# Fitting a minibinder to an Okeania pentapeptide repeat protein

The binder covers a helical patch near the C-terminus of its target, a pentapeptide repeat-containing protein from an unclassified Okeania, and reaches onto neighbouring loops. Aromatic and aliphatic side chains line the patch, with acidic and polar groups around them. All structures and outcomes here are computed predictions, with no affinity measurements behind them.

Target sequence: MNKQEFLKYYMAGQRVFNGIVLRGVDLSGANLERIILNDVNLSNTNLVNANLESADFSYTDFTNANLSGANLDYTKWCGSNLTNANLTNASLTSIIFDGANLTGTNMTNADNLTGSMKDAVFYNTIMPDGSVFTDPHHAFLIEMWEWELKD

Starting binder: SKELKERTQNHFKSYVRNRIQGFSPEEREEILDKAMDIFEEEYKPFKAEREAGLKGEEFIDKLEDLLNIISAKADELIAEFEAAQ

Predicted structure:
Amino acid sequence: MNKQEFLKYYMAGQRVFNGIVLRGVDLSGANLERIILNDVNLSNTNLVNANLESADFSYTDFTNANLSGANLDYTKWCGSNLTNANLTNASLTSIIFDGANLTGTNMTNADNLTGSMKDAVFYNTIMPDGSVFTDPHHAFLIEMWEWELKD
Amino acid sequence: SKELKERTQNHFKSYVRNRIQGFSPEEREEILDKAMDIFEEEYKPFKAEREAGLKGEEFIDKLEDLLNIISAKADELIAEFEAAQ
């Protein structure tokens, strides 16, 4: 499925596009809210300033994708690969990053990072305030310490 | 304790997946299978310590030790697959 077919089906009301390959496609500024892209290859995709609000990206490959300035509010990223993805200036309200790979992900100046990040991998991850996580187990160990204290 | 094992295993799966993206789908499946064998083997003594009362800061120290051990073994496994390419 190519870009023009993909956008055509979305404009016609289709929201589920599981298993498609859109690697390297320029979707900057696209309105793709509520789209469901599970198990999709979106590596090297340009999604700058896209509206992806409430989308489901579970198990989707975003390696090297550019999501700078995108609206990612209420999105699901369970088990997704965000290696070296650019999320600078993105909106991240109530996201679900559970099990996501955030290695090398740049979230500098991302807005309102809230939600769940259980079992996410933070390795060389640049957080919204510019701080960098360099130990792949650090965030998990903090979560497990908090879990242990509740008992 | 089943929740502890599941969360630890899921974290380790994510660690491994992050490091094998350059392999074919068949290679990735084989590496993950072998990594889960490493996890099961190394998790046993840690589970026994937890059941014997390991808690608090000592629990976190031992969990970190476990993660470092299985990550190192997974890295060696991955290096073997890289050398075979």
């Amino acid at each position: 499925m190519n870009k023009q077919e993909f956008l055509k089906y979305y404009m016609a009301g289709q929201r589920v596009f599981n298993g498609i390959v859109l690697r390297g496609v320029d979707l900057s500024g696209a309105n793709l809210e509520r789209i469901i892209l599970n198990d999709v290859n979106l590596s090297n995709t340009n999604l700058v300033n896209a509206n992806l609000e409430s989308a489901d990206f579970s198990y989707t490959d975003f390696t090297n994708a550019n999501l700078s300035g995108a609206n990612l509010d209420y999105t699901k990223w369970c088990g997704s690969n965000l290696t070296n993805a650019n999320l600078t200036n993105a909106s991240l309200t109530s996201i679900i990053f559970d099990g996501a790979n955030l290695t090398g992900t740049n979230m500098t100046n991302a807005d309102n990072l809230t939600g769940s990040m259980k079992d996410a991998v933070f390795y060389n991850t640049i957080m919204p305030d510019g701080s960098v996580f360099t130990d792949p187990h650090h965030a998990f160990l903090i979560e497990m310490w908090e879990w242990e204290l509740k008992d | 304790s089943k929740e502890l094992k599941e969360r630890t295993q899921n974290h380790f799966k994510s660690y491994v997946r992050n490091r094998i993206q350059g392999f074919s789908p068949e290679e990735r499946e084989e590496i993950l299978d072998k990594a889960m064998d490493i996890f099961e083997e190394e998790y046993k003594p840690f589970k026994a310590e937890r059941e014997a009362g390991l808690k608090g800061e000592e629990f976190i120290d031992k969990l970190e030790d476990l993660l470092n051990i299985i990550s190192a073994k997974a890295d060696e496994l991955i290096a073997e697959f890289e050398a075979a390419q």

The starting design, our first lead, has 85 residues and three helices. Its first and third helices lie against target His137, Phe140, Leu141, Met144, Trp145 and Trp147, while binder Arg7 and Arg50 form salt bridges with target Glu143 and Glu148, respectively. Each variant mutates the binder and is compared with the current lead.

## Histidine 11 to phenylalanine, glutamine 21 to glutamate, arginine 50 to glutamine

The predicted effect is negative, and the variant cannot be placed reliably. In the lead, these positions hydrogen-bond to target His137 and Asn81 and pair with Glu148. Phenylalanine cannot make histidine's hydrogen bond and glutamine lacks arginine's charge, so either loss may contribute.

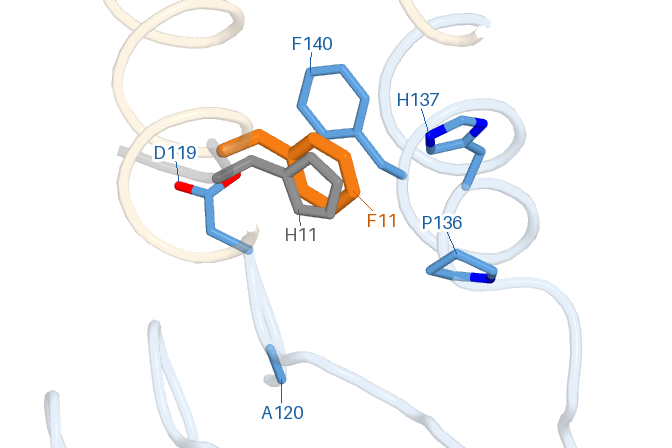
Histidine 11 to phenylalanine near target His137 and Phe140, with the old side chain gray, the new one orange and target residues blue. These views use one predicted model apiece and draw its polar contacts as dashes; a bond that most other predictions lack is treated as absent in the text.

## Lysine 55 to glutamate

The predicted effect is neutral, so the lead stands. This loop lysine only grazes target Glu148. Glutamate puts a like charge nearby, which a peripheral position can apparently tolerate.

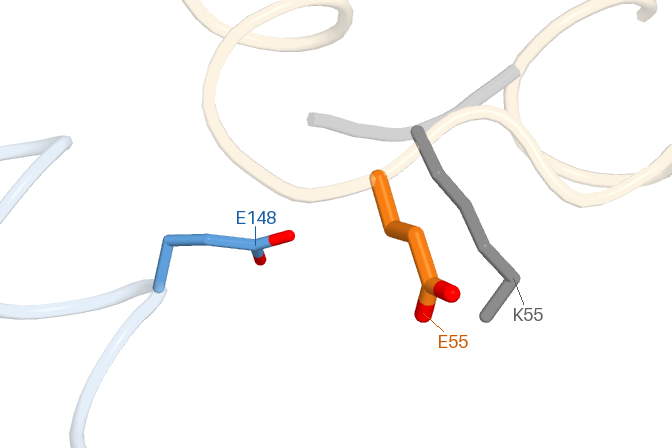
Lysine 55 to glutamate beside target Glu148.

## Arginine 7 to phenylalanine, tyrosine 15 to glutamine, isoleucine 60 to valine

Together these have a negative predicted effect, leaving the binding mode uncertain. The variant gives up the salt bridge to target Glu143, the ring against Pro136 and His137, and some bulk against Met144 and Trp145. The individual effects cannot be separated.

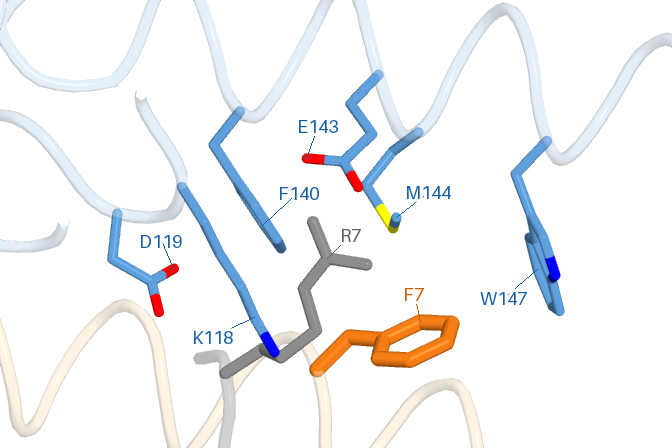
Arginine 7 to phenylalanine near target Phe140, Glu143, Met144 and Trp147.

## Asparagine 18 to glutamine, arginine 50 to serine, glycine 56 to methionine

The predicted effect is again negative, with no dependable model of the complex. In the lead, Asn18 hydrogen-bonds to target Asn101, while Arg50 and the Gly56 backbone hold target Glu148. Disturbing both ends of the interface may be too much.

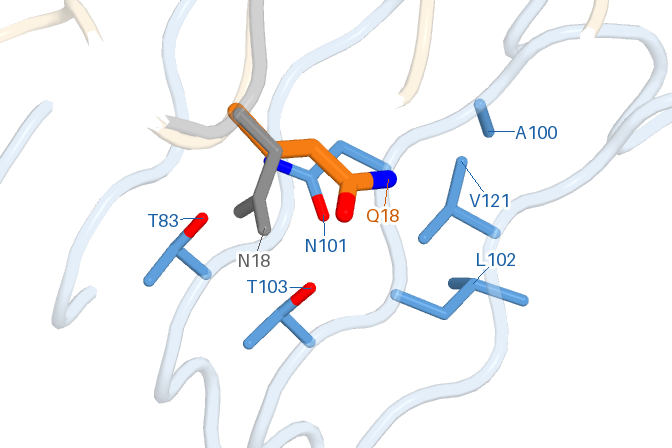
Asparagine 18 to glutamine near target Asn101 and Val121, with the variant laid onto the earlier design's pose.

## Arginine 7 to isoleucine, asparagine 10 to tyrosine, asparagine 68 to lysine

This combination is predicted to be neutral and is not kept. Ile7 trades the salt bridge for nonpolar contact with target Phe140, while Tyr10 and Lys68 find no lasting partner. Binder Asn18 and Gln21 also lose contacts with target Asn101 and Asn81, so gains and losses may cancel.

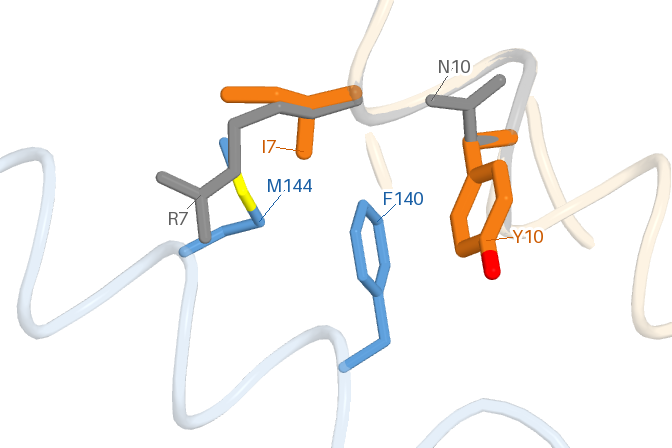
Arginine 7 to isoleucine and asparagine 10 to tyrosine, with target Phe140 and Met144 and the old binder laid onto the new pose.

## Asparagine 18 to serine, glutamine 21 to glutamate, glutamate 64 to tyrosine

The predicted effect is strongly positive, and this variant becomes the current lead. On helix 3, Glu64 places a negative charge near target Asp135. Tyrosine replaces that likely repulsion with a hydrogen bond, its ring lying against Asp135, His137 and Leu141.

At the target's loops, Ser18 gives up a hydrogen bond but nestles against Asn101 and Val121, and Glu21 hydrogen-bonds to both Asn81 and Asn101. Binder Leu67 loses touch with target Leu141. Any of the three mutations could contribute to the gain.

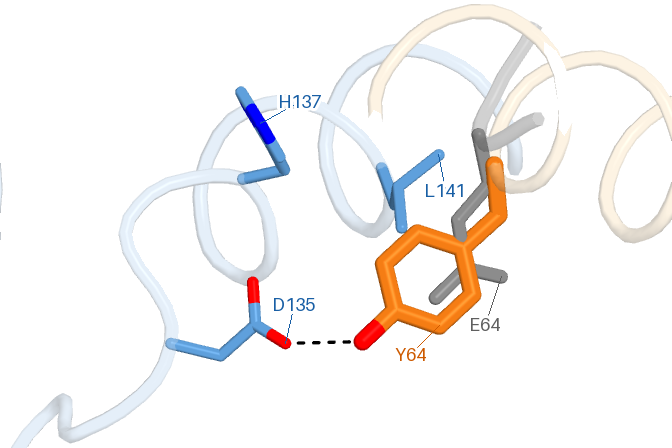
Glutamate 64 to tyrosine beside target Asp135, His137 and Leu141.

## Arginine 7 to phenylalanine, proline 25 to glutamate, tyrosine 43 to phenylalanine

A positive predicted effect makes this the current lead. Phe7 gives up the salt bridge to target Glu143, keeps contact with Trp147 and adds Phe140 and Met144, a hydrophobic setting suited to its ring. Positions 25 and 43, on helix 2, make no sustained target contact. Phe7 is therefore the likeliest cause, though it is not isolated.

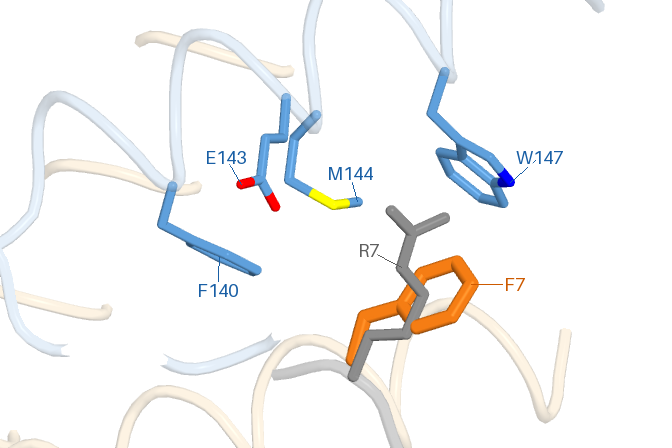
Arginine 7 to phenylalanine among target Phe140, Glu143, Met144 and Trp147.

## Glutamate 57 to serine

The predicted effect is negative. Both side chains merely brush target Trp145, so the contacts do not explain the result.

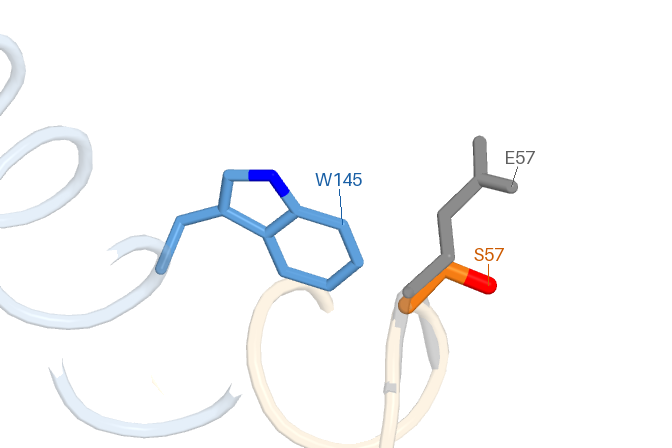
Glutamate 57 to serine near target Trp145.

## Asparagine 10 to glutamate

This mutation has a strongly negative predicted effect. Asn10, on helix 1, hardly meets target Asp119, but glutamate brings a second carboxylate close to it. Repulsion is the probable cause, consistent with the earlier tolerance of uncharged tyrosine here.

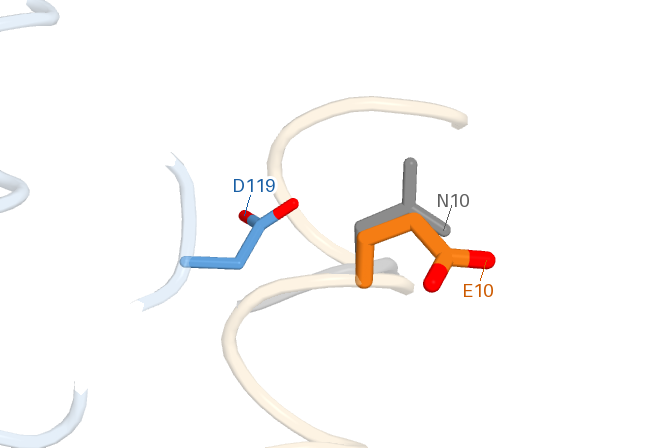
Asparagine 10 to glutamate beside target Asp119.

## Glutamate 21 to lysine, isoleucine 60 to aspartate, glutamine 85 to arginine

The predicted effect is strongly negative, and no trustworthy placement emerges. Lysine cannot accept hydrogen bonds from target Asn81 and Asn101 as glutamate can, and aspartate puts a charge where Ile60 meets target Met144 and Trp145. Either could be costly. Position 85 has no stable target contact in the lead.

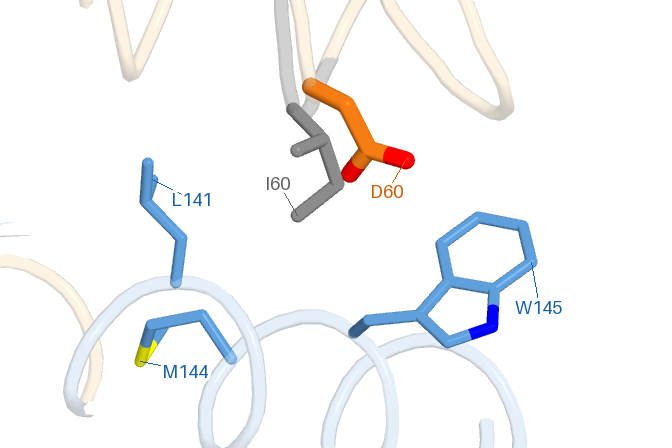
Isoleucine 60 to aspartate near target Leu141, Met144 and Trp145, with the variant laid onto the earlier design's pose.

## Phenylalanine 7 to tyrosine, glutamate 57 to glutamine, leucine 67 to valine

Here the predicted effect is large and negative. Tyr7 keeps target Met144 and Trp147 but loses Phe140, which binder Thr8 and Leu63 now touch. Gln57 and Val67 retain their predecessors' partners. The added hydroxyl may fit poorly, but these modest shifts do not clearly explain so large a decline.

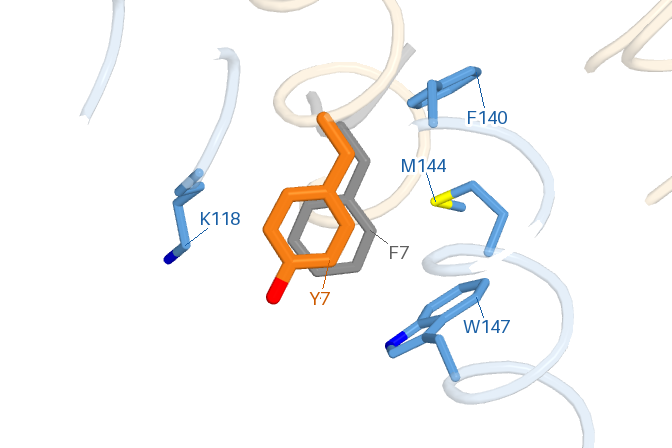
Phenylalanine 7 to tyrosine near target Phe140, Met144 and Trp147.

## Glutamate 21 to serine

On its own, this has a strongly negative predicted effect. Serine only skims target Asn81, and the hydrogen bonds to Asn81 and Asn101 disappear. The binder's loop apparently needs a longer side chain to reach these amides.

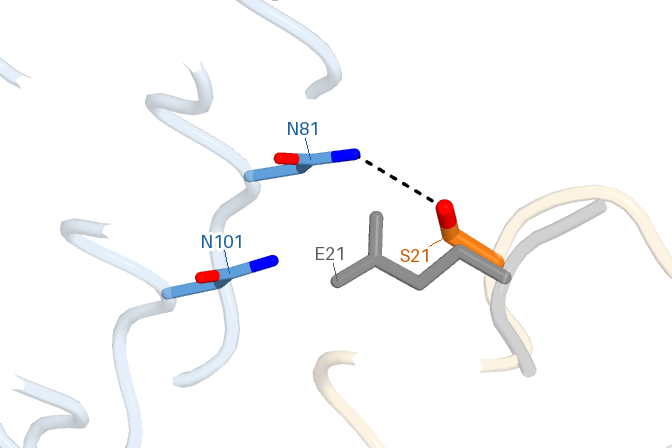
Glutamate 21 to serine near target Asn81 and Asn101.

## Tyrosine 15 to histidine, glutamate 21 to aspartate, tyrosine 64 to leucine

The combined predicted effect is strongly negative. His15 preserves contact with target Pro136 and His137. Asp21 keeps the charge but, one methylene shorter, loses the hydrogen bonds, again suggesting that reach matters. Leu64 retains only target Leu141, giving up Asp135, His137 and His138.

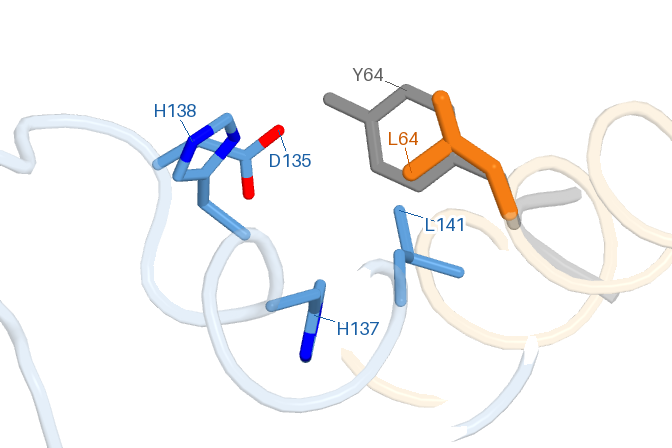
Tyrosine 64 to leucine beside target Asp135, His137, His138 and Leu141.

## Serine 1 to glycine, glutamate 57 to methionine, leucine 67 to methionine

The predicted effect is negative. Gly1 loses a faint contact with target Trp147, Met57 settles against Trp145, and Met67 keeps His137 and Phe140. Binder His11 gains a backbone hydrogen bond with target Asp119, and Leu63 reaches target Phe140 as Phe7 loses it. That last loss may outweigh the additions.

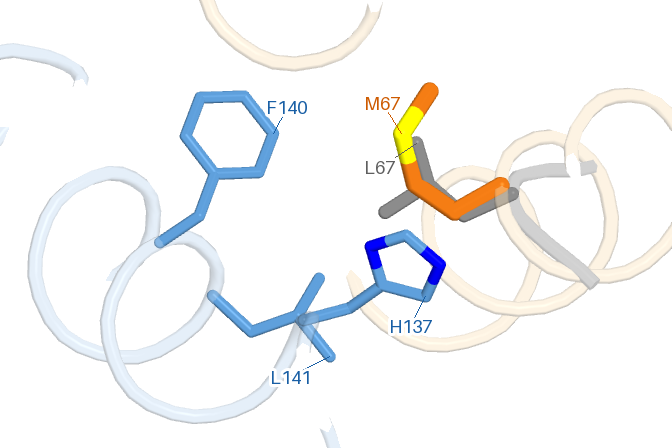
Leucine 67 to methionine near target His137, Phe140 and Leu141.

## Tyrosine 15 to valine

The predicted effect is positive, and the variant becomes the current lead. Valine stays against target His137 but no longer touches Pro136. A compact nonpolar group may let helix 1 sit more comfortably, although the contacts alone do not show why.

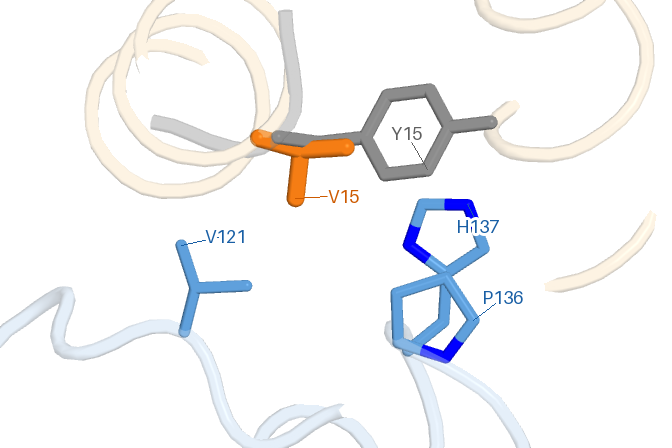
Tyrosine 15 to valine near target Val121, Pro136 and His137.

## Phenylalanine 7 to lysine, phenylalanine 59 to isoleucine, tyrosine 64 to glutamate

These mutations have a negative predicted effect. Lys7 reaches the same hydrophobic partners as phenylalanine, but carries a charge. Ile59 largely withdraws from target Glu148, the Gly56 backbone bond to that residue is lost, and Glu64 again faces target Asp135. New contacts from binder Glu3, Thr8 and Leu67 apparently do not compensate.

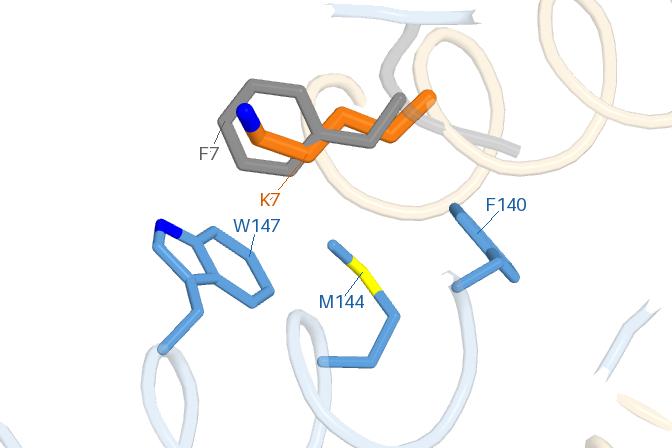
Phenylalanine 7 to lysine among target Phe140, Met144 and Trp147.

## Arginine 17 to lysine, serine 18 to arginine, leucine 63 to phenylalanine

The predicted effect is strongly negative, with the binder's position unresolved. Arg17 has no regular target partner, but Ser18 sits against target Asn101 and Val121, and Leu63 against Leu141 and Met144. Larger side chains may crowd either site.

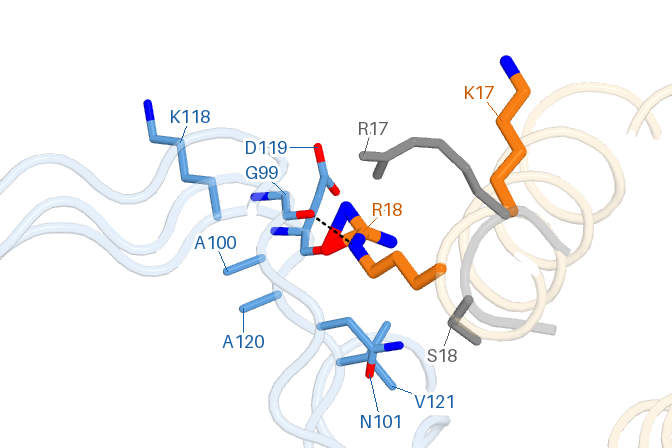
Serine 18 to arginine and arginine 17 to lysine near target Asn101, Asp119 and Val121.

## Tyrosine 64 to glutamate

Made alone, this reversion has a negative predicted effect. The hydrogen bond to target Asp135 becomes a pairing of like charges, and contact with His137 goes, although binder Leu67 regains target Leu141. This supports a contribution from Tyr64 to the earlier gain.

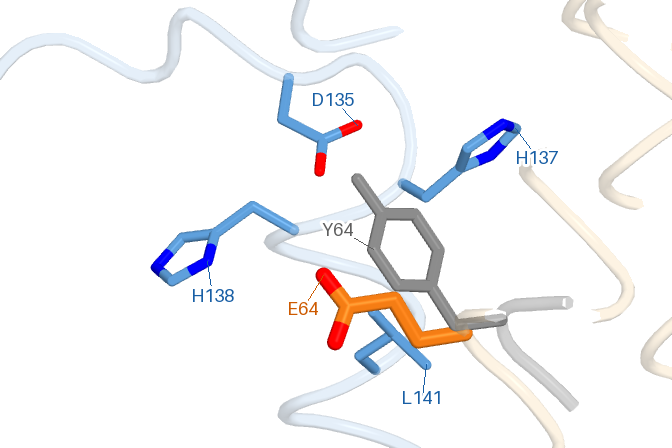
Tyrosine 64 to glutamate beside target Asp135, His137, His138 and Leu141.

## Glycine 56 to arginine, isoleucine 60 to leucine, leucine 67 to valine

The variant's predicted effect is strongly negative. Arg56 lies along target Trp145, Glu148 and Leu149 but lacks glycine's backbone hydrogen bond. Leu60 loses target Met144, while Val67 keeps its partners. Binder Thr8 and Leu63 replace Phe7 against target Phe140, and Tyr64 fits less closely against target Asp135 and His137, suggesting that the whole interface shifts.

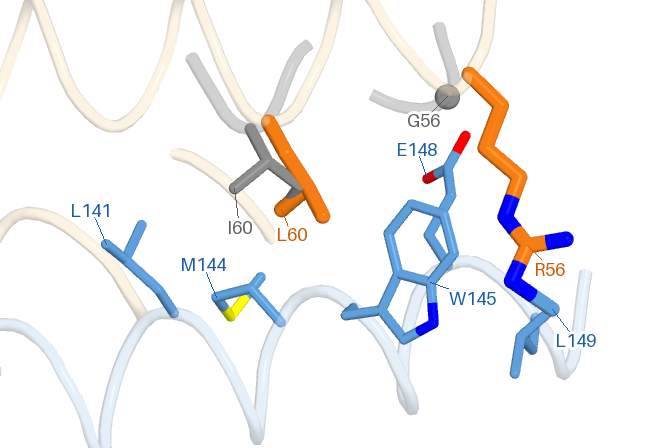
Glycine 56 to arginine and isoleucine 60 to leucine near target Met144, Trp145, Glu148 and Leu149.

## The resulting design

The best design overall is the lead that introduces Val15, which also carries Phe7, Ser18, Glu21, Glu25, Phe43 and Tyr64. Its predicted binding is far better than that of the start, and its interface is modelled with confidence.

Final binder: SKELKEFTQNHFKSVVRSRIEGFSEEEREEILDKAMDIFEEEFKPFKAEREAGLKGEEFIDKLYDLLNIISAKADELIAEFEAAQ

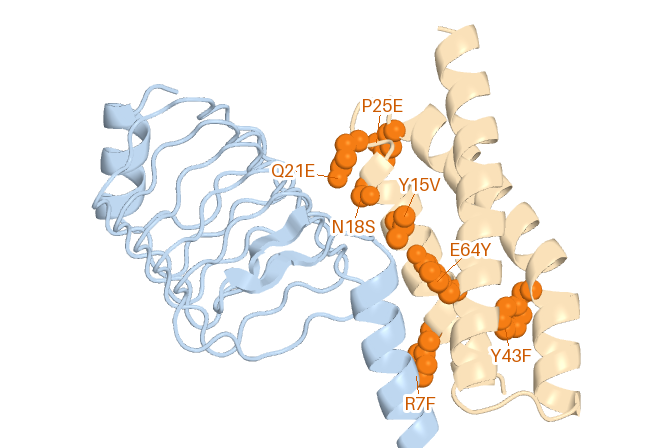
The final complex, with the target pale blue, the binder pale orange and side chains that differ from the start as orange spheres.

## What the target wants from a binder

The predictions favor a nonpolar centre, with binder Phe7 against target Phe140, Met144 and Trp147, supported by Leu4, Ile60, Leu63 and Leu67. Target His137 is met by compact Val15 and by hydrogen bonds from binder His11 and Ser71.

Around this centre, they favor a long hydrogen-bond acceptor, Glu21, for target Asn81 and Asn101, with small Ser18 alongside. Binder Tyr64 offers target Asp135 a hydroxyl and Leu141 a ring, while Arg50, Phe59 and the Gly56 backbone hold target Glu148.

Single mutations argue against shortening position 21, placing glutamate at 10 or 64 opposite the target's aspartates, and putting serine at 57. Evidence from combined mutations is weaker, but discourages charge at position 60 and extra bulk at 18, 56 or 63.